Q: What chemical problem does this site pose for an antibody?

A: The target, a CYTH domain-containing protein from the Terrabacteria group, presents strands, loops and helices where acidic and basic side chains mingle with nonpolar ones. A binder has to cover the nonpolar patches without stripping water from charges it cannot partner.

Q: This is the target: MHHRPRDRSVECELKFRVAGPRDHARLRALLRKRGAKLEGKYDEENYRFDGPGKSTRHTTLRLRVLDGGPRGVLTAKGPAKFVGGVKVREETEVEVKDAHATLDLLAELGFRVEFTYNKHRAAWILDGVVTVTLDTLAFGSFVELEGPLEVLPEKARSLDFDPKNALKDSYSVLARKHLQTAKRPPAKSA

And this is the starting antibody Fv, numbered sequentially along each chain: VH: QVQLVESGGGVVRPGRSLRLSCAASGFTLRSYGMNWVRQAPGKGLEWVAYIFIDGDNKYYRDSVKGRFTISRDDSKNTLYLQMNSLRTEDTAVYYCARGKSRSVRFKDKERDDDVWGLGTTVTVSS VL: DIVMTQSPLSLSVTPGEPASISCRSSQSEAQTPGYPSPDWYLQKPGHSPQLLIYLDSNRFSGVPDRFSGSGSGTEYTLKISRVEAEDVGVYYCMQKLGYVLTFGQGTKLEIK

Backbone model:
């Protein structure tokens, strides 16, 4: 069945590595001064899937479990392209009420978890149109801007980020590289 | 009716062990991360441990690491806390509590109820 | 290690009068990946804790609008615009960093 939901969108984003929590604190102060609104804070367990067939290997499938559940976000992304430094991908995203049941469903359909990674995220809405996320992963601190392609470069510059310095790699790619270079015991972070 | 009921508390000497159980009814435990929180007599609340929905990711306060083990048996809809090498400072009422997302981002605005057990008392004394 | 410090530790309030409880986080925004956006709980006498406010200002389902949360940086406040007899108990702020929860010491609210 070839159904394309009416609200499927093109994700446009810029990603920047920052040196650490000090840069996040500076950005939060700037966002507050700009009247940006805190949309949420949560911890993500990210599940990256390997598909059951060859036709699914060009699509990135990820389930994010928020704050240990029950809620999550299931996302399928097409290949990335870059427009003026902005990463552009088709995506289909759905919020799910039960992340664990979603894992079970995907397993019954032949998907397998390839690897996992964790992310702490604080999400802000700037000027009502751009989501600014302050992200912490095992391998560094990051800032993402997501929003309309036509406004992202200007909004990034207004926060002292040069769009030409945006990272091209996804968190999944960065996480895979990190896992390959380090042996990690089960998470005991607190 | 959504409910959590703890059991397995008691009076024990230091160095001994106890296992607490938390039975869930009215909801499916397997969908939720779960917490243990304790309250010493006359004191405030103190988080003890958390277990993720996969049963493998576990988090502990520093003072109980290596002595306590949180676990779950989703087929029995039950959460556990194995407490070894008990100390007098572990004396408390122990609550289990259901984890949930509180993000304001979700459009449906449905929220799971805030669910805590009634507590079970552990007394560690000579 | 994060510490949440509440002030005052006890309150005695005439019914109908306002009450205000402060919570300060020891967490330095410049040194950690998180920052305070506490939840607020009430533990009524003889009962388990119940959620009032989450992410510093959002009222939980069924919580009366006389309760409000606010604050920024490392200092946060729970306000009760008009205290009622049913509001008696111990109030806790709580910060979540990762899956670790840290509670304040509690503030006991009593009726005069």
């Amino acid at each position: 069945m070839h159904h394309r939901p009416r609200d499927r969108s093109v994700e446009c984003e810029l990603k920047f590595r920052v040196a650490g929590p000090r840069d996040h604190a500076r950005l939060r102060a700037l966002l507050r001064k700009r009247g940006a609104k805190l949309e949420g804070k949560y911890d993500e367990e990210n599940y990256r899937f390997d598909g059951p067939g060859k036709s699914t290997r060009h699509t990135t499938l990820r389930l994010r479990v928020l704050d240990g559940g029950p809620r999550g976000v299931l996302t399928a992304k097409g290949p990335a392209k870059f427009v003026g430094g902005v990463k552009v991908r088709e995506e289909t995203e759905v919020e799910v009420k039960d992340a664990h049941a979603t894992l079970d469903l995907l397993a019954e359909l032949g998907f397998r978890v390839e690897f996992t990674y964790n992310k702490h995220r604080a999400a802000w809405i700037l000027d009502g149109v751009v989501t600014v996320t302050l992200d912490t992963l095992a391998f560094g601190s990051f800032v993402e801007l997501e929003g309309p392609l036509e406004v992202l470069p200007e909004k990034a510059r207004s926060l002292d980020f040069d769009p030409k310095n945006a990272l091209k790699d996804s968190y999944s790619v960065l996480a895979r590289k990190h896992l390959q270079t380090a042996k990690r015991p089960p998470a005991k972070s607190a | 009716q959504v409910q959590l009921v703890e059991s397995g508390g008691g009076v024990v000497r230091p160095g001994r062990s106890l296992r607490l159980s938390c039975a869930a009814s009215g909801f499916t435990l397997r969908s939720y991360g779960m917490n243990w929180v304790r309250q010493a007599p006359g004191k405030g609340l103190e988080w003890v441990a958390y277990i993720f929905i996969d049963g493998d990711n576990k988090y502990y306060r520093d003072s109980v690491k290596g002595r306590f083990t949180i676990s779950r048996d989703d087929s029995k809809n039950t959460l556990y806390l194995q407490m070894n090498s008990l100390r007098t400072e572990d004396t408390a009422v122990y609550y289990c509590a259901r984890g949930k997302s509180r993000s304001v981002r979700f459009k449906d605005k449905e929220r799971d109820d805030d669910v805590w057990g009634l507590g079970t008392t552990v007394t560690v004394s000579s | 290690d994060i510490v949440m410090t509440q002030s005052p530790l006890s309150l005695s309030v005439t019914p109908g009068e306002p009450a205000s409880i402060s919570c300060r986080s020891s967490q330095s925004e410049a040194q950690t990946p998180g920052y305070p956006s506490p939840d607020w709980y009430l533990q009524k006498p003889g009962h388990s804790p119940q959620l009032l406010i989450y992410l510093d200002s959002n009222r939980f389902s069924g919580v009366p609008d006389r309760f409000s949360g606010s604050g920024s940086g490392t200092e946060y406040t729970l306000k009760i615009s008009r205290v009622e007899a049913e509001d008696v108990g111990v109030y806790y702020c709580m910060q979540k960093l990762g899956y670790v929860l840290t509670f304040g010491q509690g503030t006991k609210l009593e009726i005069k």

What kind of evidence is there?

A: The structures and every rise or fall in binding are computed, with no measurement to confirm them. Each design adds mutations to the best so far, called the template.

Q: What happens with heavy V104Y and R105N plus light K96H and Y99R?

A: The starting antibody has no reliable placement on the target, so the old residues have no assignable contacts. Computed binding goes down, and the start remains the template. This design cannot be placed reliably either, leaving the drop unexplained.

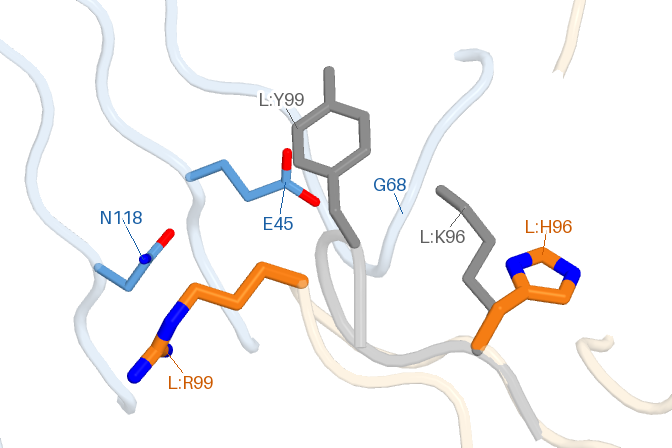
Light Y99R and K96H appear near target E45, G68 and N118, with the old binder overlaid on the new pose, old side chains gray, new ones orange and target residues blue. In every panel, a dashed line is a polar contact in that particular model; the text counts only contacts that most of the models share.

Q: And heavy G99N and S103H with light A30Y?

A: Again, the old contacts are unknown. Predicted affinity rises sharply, and this becomes the template. The antibody now has a defined position: heavy H103 rests against target Y42 and L66, light Y30 lies on target R22 and A25, and heavy N99 makes no lasting contact. The new rings may anchor separate patches, though no mutation can be credited alone.

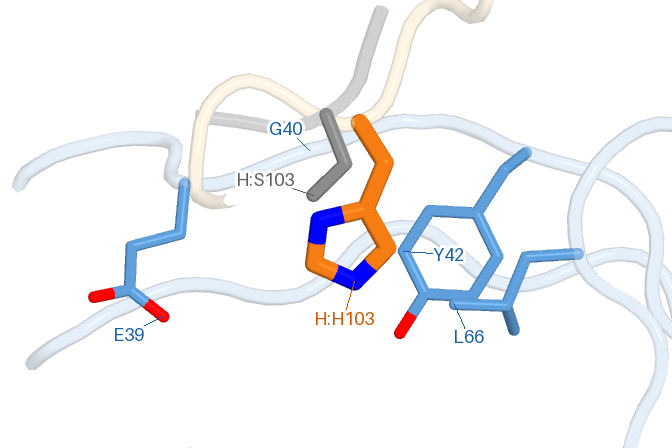
Heavy S103H is shown with target E39, G40, Y42 and L66.

Q: What about heavy F52V and D108G with light T32I and K96L?

A: Heavy F52, in CDR-H2, covers target E45, V65 and G68, and light T32 grazes target P21. Salt bridges join heavy D108 to target R71, and light K96 to target D43 and D67. The design is far inferior by the score and has no dependable pose. Removing a ring and both charges together probably costs too much.

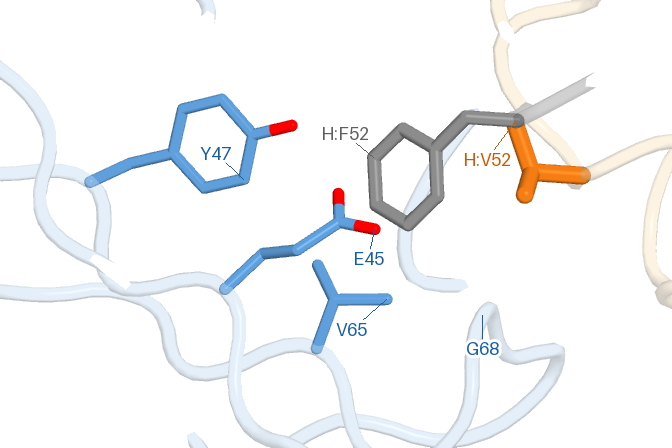
Heavy F52V is shown beside target E45, Y47, V65 and G68.

Q: How do heavy R30H, F52E and D112W fare with light Y35Q?

A: Heavy R30 contacts target H100 and pairs with target D104, heavy F52 covers the target V65 patch, and heavy D112 pairs with target R71. Light Y35, in CDR-L1, lies against target R28 and K41. Computed binding goes down steeply, with no clear placement. Lost packing and ion pairs may contribute, as may a glutamate facing target E45.

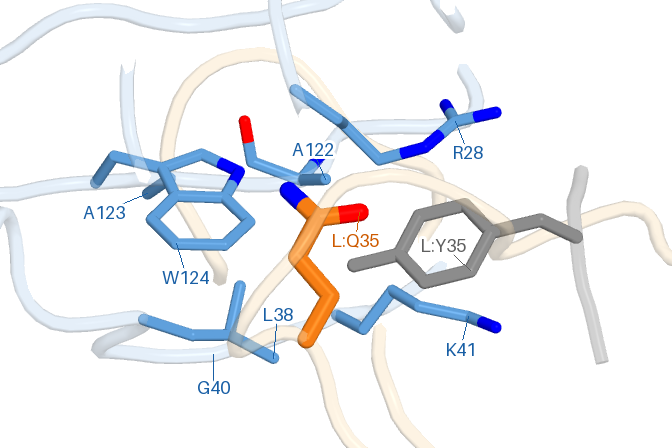
Light Y35Q is overlaid on the earlier pose near target R28, L38 and K41.

Q: What do heavy I53L and light Y99H do?

A: Heavy I53 fits against target V65 and H100, with a backbone hydrogen bond to the latter. Light Y99 meets target D43, D67 and G68. Predicted affinity falls a long way, and the pose becomes uncertain. Leucine branches differently and histidine is smaller than tyrosine, so either site may demand a particular shape.

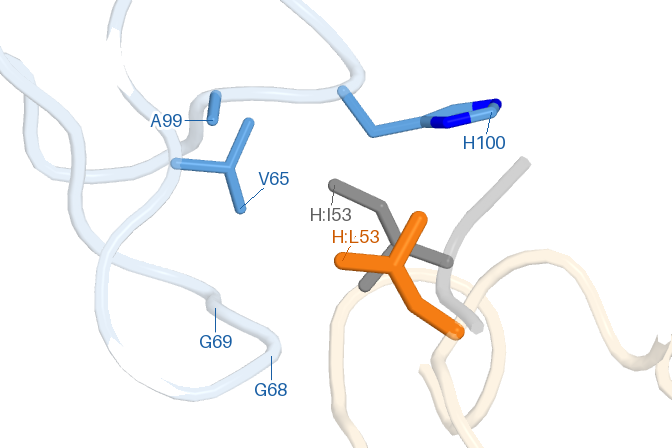
Heavy I53L is drawn with target V65, A99 and H100.

Q: And heavy R30P, G33N and F52I with light S37E?

A: Heavy R30 engages target H100 and D104. Heavy G33 bonds backbone to backbone with target G68, which heavy F52 also touches, and light S37 skims target K41. This design is much inferior by the score and lacks a trustworthy pose. Proline restricts a backbone, and replacing glycine adds bulk, so the close approach to target G68 may be disturbed.

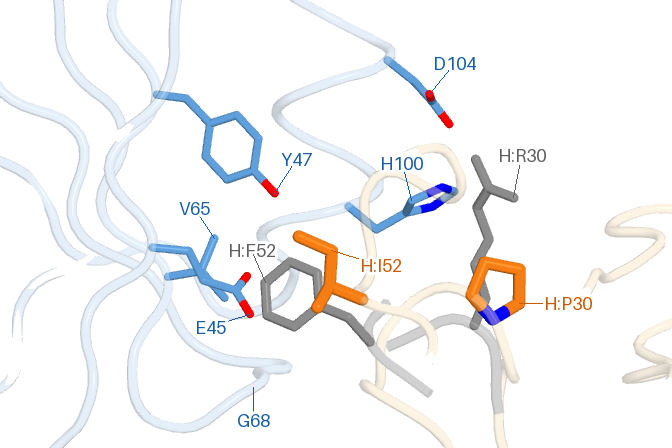
Heavy F52I and R30P appear with target E45, V65, G68, H100 and D104.

Q: What follows from heavy R102I and H103A with light Y35L?

A: Heavy R102 has a backbone hydrogen bond to target D67 but sits near the like charge of target K41. Heavy H103 covers target Y42 and L66, and light Y35 covers target R28 and K41. Computed binding goes down greatly, leaving no credible placement. Aliphatic side chains may be poor substitutes for the two flat rings.

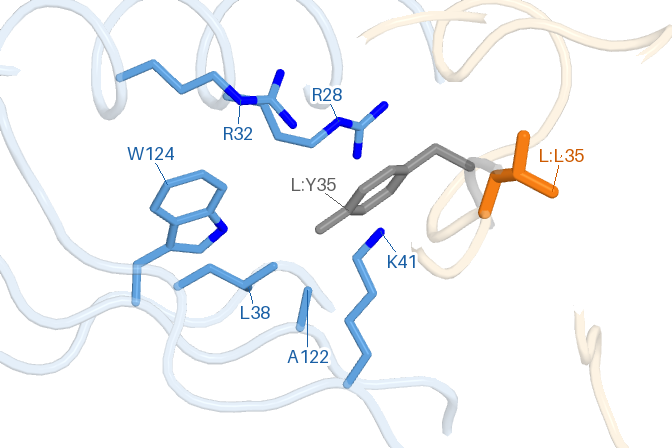
Light Y35L is shown among target R28, L38, K41 and A122.

Q: How about heavy D54Y and F106Y with light E29Y?

A: Heavy D54 sits near another acid, target E45, and heavy F106 contacts target L66, R71 and E95. Light E29 touches target A25 and forms a salt bridge with target R28. Predicted affinity falls sharply, and no firm pose emerges. Losing that bridge or adding bulk could outweigh any relief of repulsion.

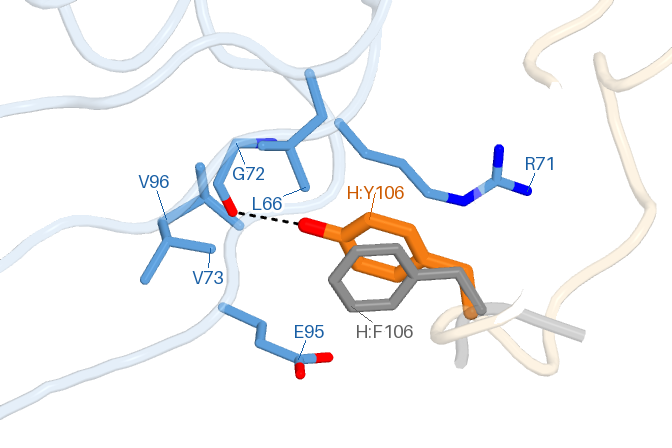
Heavy F106Y is drawn beside target L66, R71, V73 and E95.

Q: What of heavy Y32W, Y50V and D56A with light Y35T?

A: Heavy Y32 leans on target P70, heavy Y50 brushes target D67 and G68, and heavy D56 has no consistent partner. Light Y35 lies along target R28 and K41. By the score this is far inferior, with its position unresolved. Threonine may cover too little, or tryptophan may crowd the target proline.

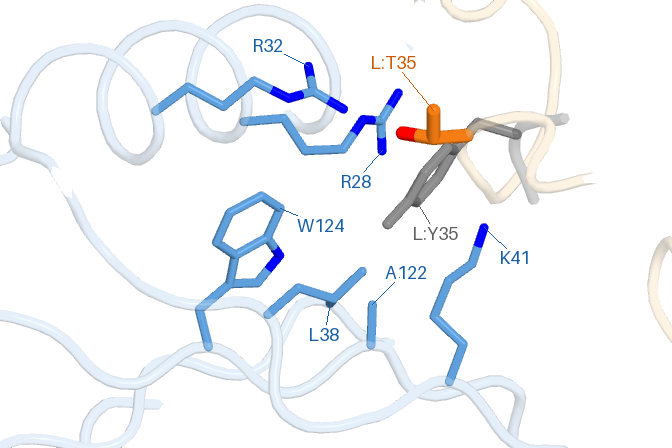
Light Y35T appears with target R28, L38, K41 and W124.

Q: And heavy F52H and H103F with light Y30M?

A: Heavy F52 meets target E45, V65 and G68; heavy H103, target Y42 and L66; and light Y30, target R22 and A25. Computed binding goes down heavily. Heavy F103 and light M30 keep those partners, while heavy H52 hydrogen-bonds to target E45 but leaves target V65. Heavy F106 gains target V73, but salt bridges vanish between heavy D108 and target R71 and between light K96 and target D43. The new polar bond may not repay the lost nonpolar packing.

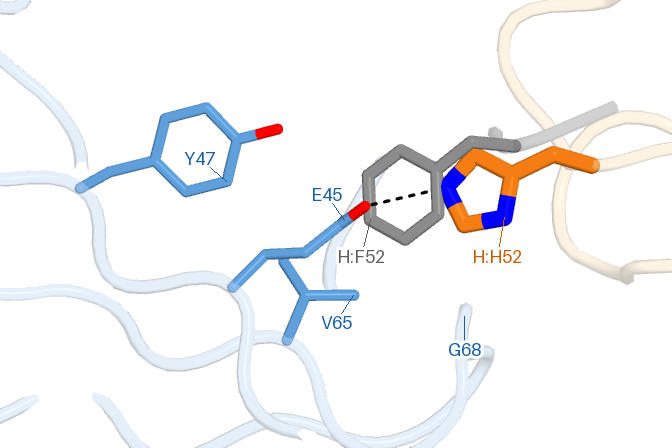
Heavy F52H is shown with target E45, Y47, V65 and G68.

Q: What happens with heavy F106Y and R111D plus light Q31E and Y35F?

A: Heavy F106 contacts target L66, R71 and E95. Heavy R111 touches target P70 and K97, close to the positive target R71. Light Q31 grazes target P21, and light Y35 covers target R28 and K41. Computed binding goes up, making this the template.

Heavy D111 now forms a salt bridge with target R71, while the other mutated residues keep their partners. The bridges from heavy D108 to target R71 and light K96 to target D43 disappear. Turning repulsion into attraction is a plausible cause, though it is not isolated. Heavy F106Y, earlier part of an inferior design, is evidently tolerated here.

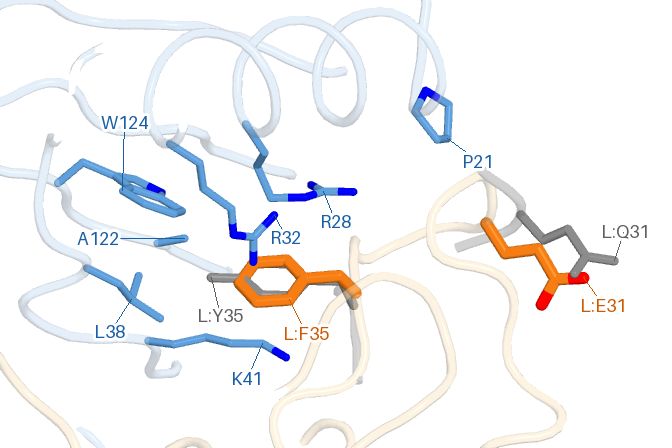
Light Y35F and Q31E appear near target P21, R28, L38 and K41.

Q: What about heavy R102N with light G98F?

A: Heavy R102 makes backbone hydrogen bonds with target K41 and D67, and light G98, in CDR-L3, scarcely reaches target D43. The design is superior by the score and becomes the template. Light F98 lies against target H120 and T136, with a backbone bond to target D43. Heavy N102 retains the bond to target D67, which heavy S101 now also presses against. Heavy R105 gains target L66 and V73, while light S37 loses a bond to target K41. Added ring packing and less positive charge near that lysine may both help.

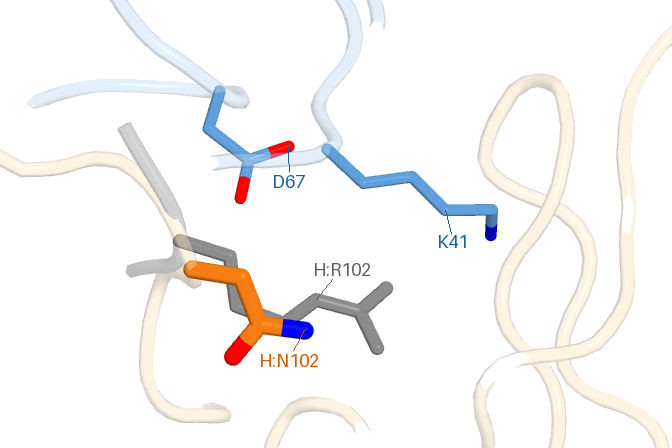
Heavy R102N is drawn with target K41 and D67.

Q: And heavy H103R, K109S and D111R with light F35Y?

A: Heavy H103 covers target Y42 and L66, heavy K109 and D111 engage target R71, and light F35 touches target R28, L38, K41 and A122. Predicted affinity falls. Heavy R103 keeps its partners, but heavy S109 and R111 disengage and light Y35 misses target L38. Although heavy D112 now pairs with target R71, reduced packing around that arginine may contribute to the drop.

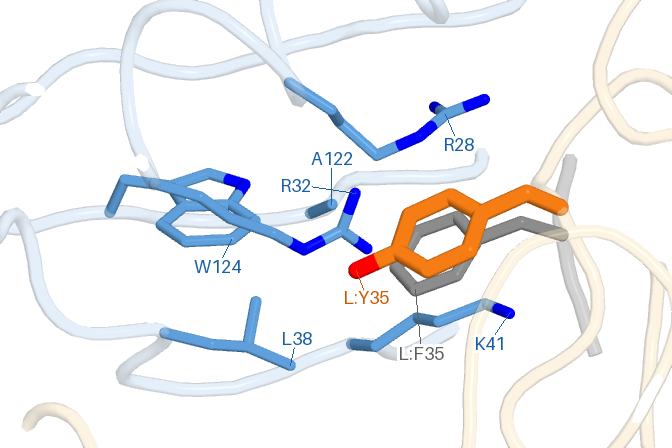
Light F35Y is shown beside target R28, L38, K41 and A122.

Q: How do heavy S101D and Y106N fare with light E29G and P33N?

A: Heavy S101 hydrogen-bonds to target D67, and heavy Y106 to the backbone of target L66, G69 and R71. Light E29 pairs with target R28, and light P33 touches target P21 and T136. Computed binding goes down sharply, with no convincing pose. An acid facing target D67, a missing ring and a broken salt bridge are all plausible causes.

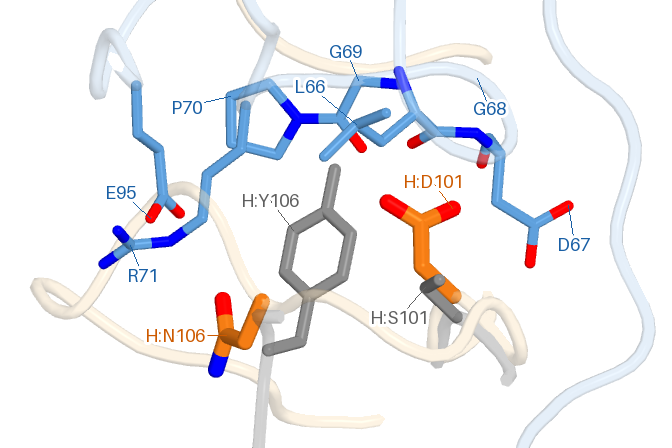
Heavy Y106N and S101D are overlaid on the earlier pose near target L66, D67, G69 and R71.

Q: What do heavy D56S and V104L do?

A: Heavy D56 has no stable contact, and heavy V104 only brushes target E39. Predicted affinity is essentially unchanged, so the template stays. Heavy L104 adds packing and a backbone bond with target E39, and heavy S56 grazes target Y47. Losses elsewhere, including heavy I53 against target A99 and heavy R105 against target V73, may offset the gains.

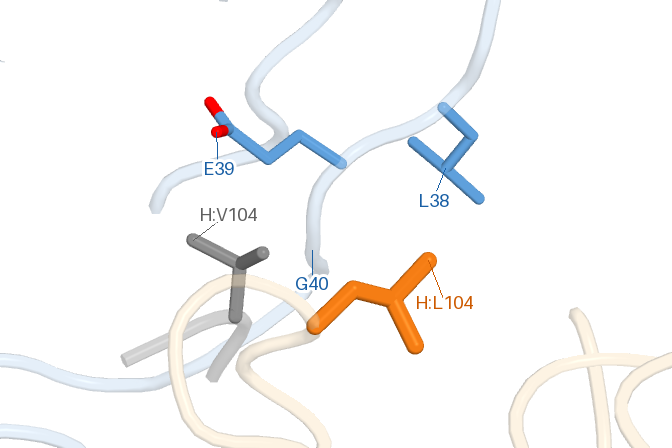
Heavy V104L appears with target L38, E39 and G40.

Q: And heavy R30Y and Y50S with light P36R?

A: Heavy R30 rests on target H100, heavy Y50 skims target G68, and light P36 has a backbone bond to target K41. The design is far inferior by the score. The antibody sits differently: heavy Y30 reaches target H178 and A182, heavy S50 has no regular contact, and light R36 touches target H120 and pairs with target D43. These contacts apparently cannot replace the previous fit.

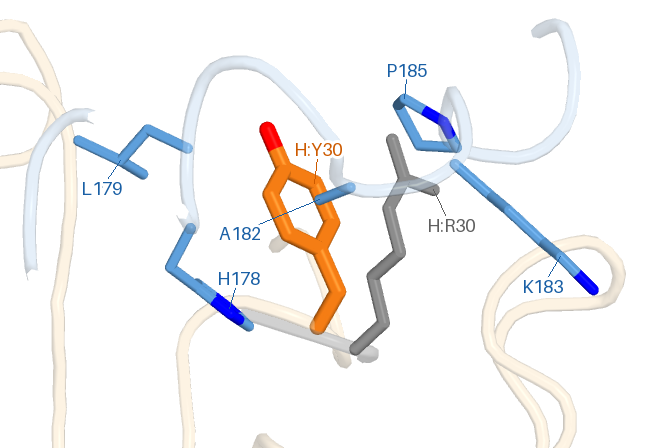
Heavy R30Y is shown near target H178 and A182, with the old binder overlaid on the new pose.

Q: Which design comes out best overall?

A: It carries heavy G99N, R102N, S103H, F106Y and R111D with light A30Y, Q31E, Y35F and G98F, and its predicted affinity is far above the start's.

Its sequence is: VH: QVQLVESGGGVVRPGRSLRLSCAASGFTLRSYGMNWVRQAPGKGLEWVAYIFIDGDNKYYRDSVKGRFTISRDDSKNTLYLQMNSLRTEDTAVYYCARNKSNHVRYKDKEDDDDVWGLGTTVTVSS VL: DIVMTQSPLSLSVTPGEPASISCRSSQSEYETPGFPSPDWYLQKPGHSPQLLIYLDSNRFSGVPDRFSGSGSGTEYTLKISRVEAEDVGVYYCMQKLFYVLTFGQGTKLEIK

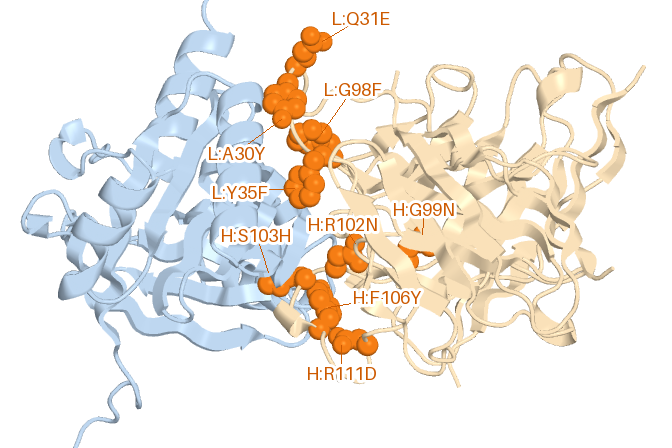
The whole final complex shows the target in pale blue, the binder in pale orange and side chains differing from the start as orange spheres.

Q: So what does this target want from a binder?

A: The predictions favor rings spread over several patches: heavy F52 on target V65 and G68, heavy H103 on target Y42 and L66, and heavy Y106 along the target stretch from L66 to R71. Likewise, light Y30 covers target R22 and A25, light F35 covers target R28 and K41, and light F98 covers target H120 and T136. Heavy I53 and light Y99 appear worth keeping, since even modest changes to the pair fare badly.

They also favor matched polar partners: acids at heavy 111 and light 29 for target R71 and R28, a base at heavy 105 for target E93 and E95, and light K96 and heavy S101 for target D67.

They argue against shrinking those rings, placing acids opposite target E45 or D67, and disturbing heavy G33 or light P36, which take part in backbone bonds. Because the mutations come in groups, each preference for a single position remains an inference.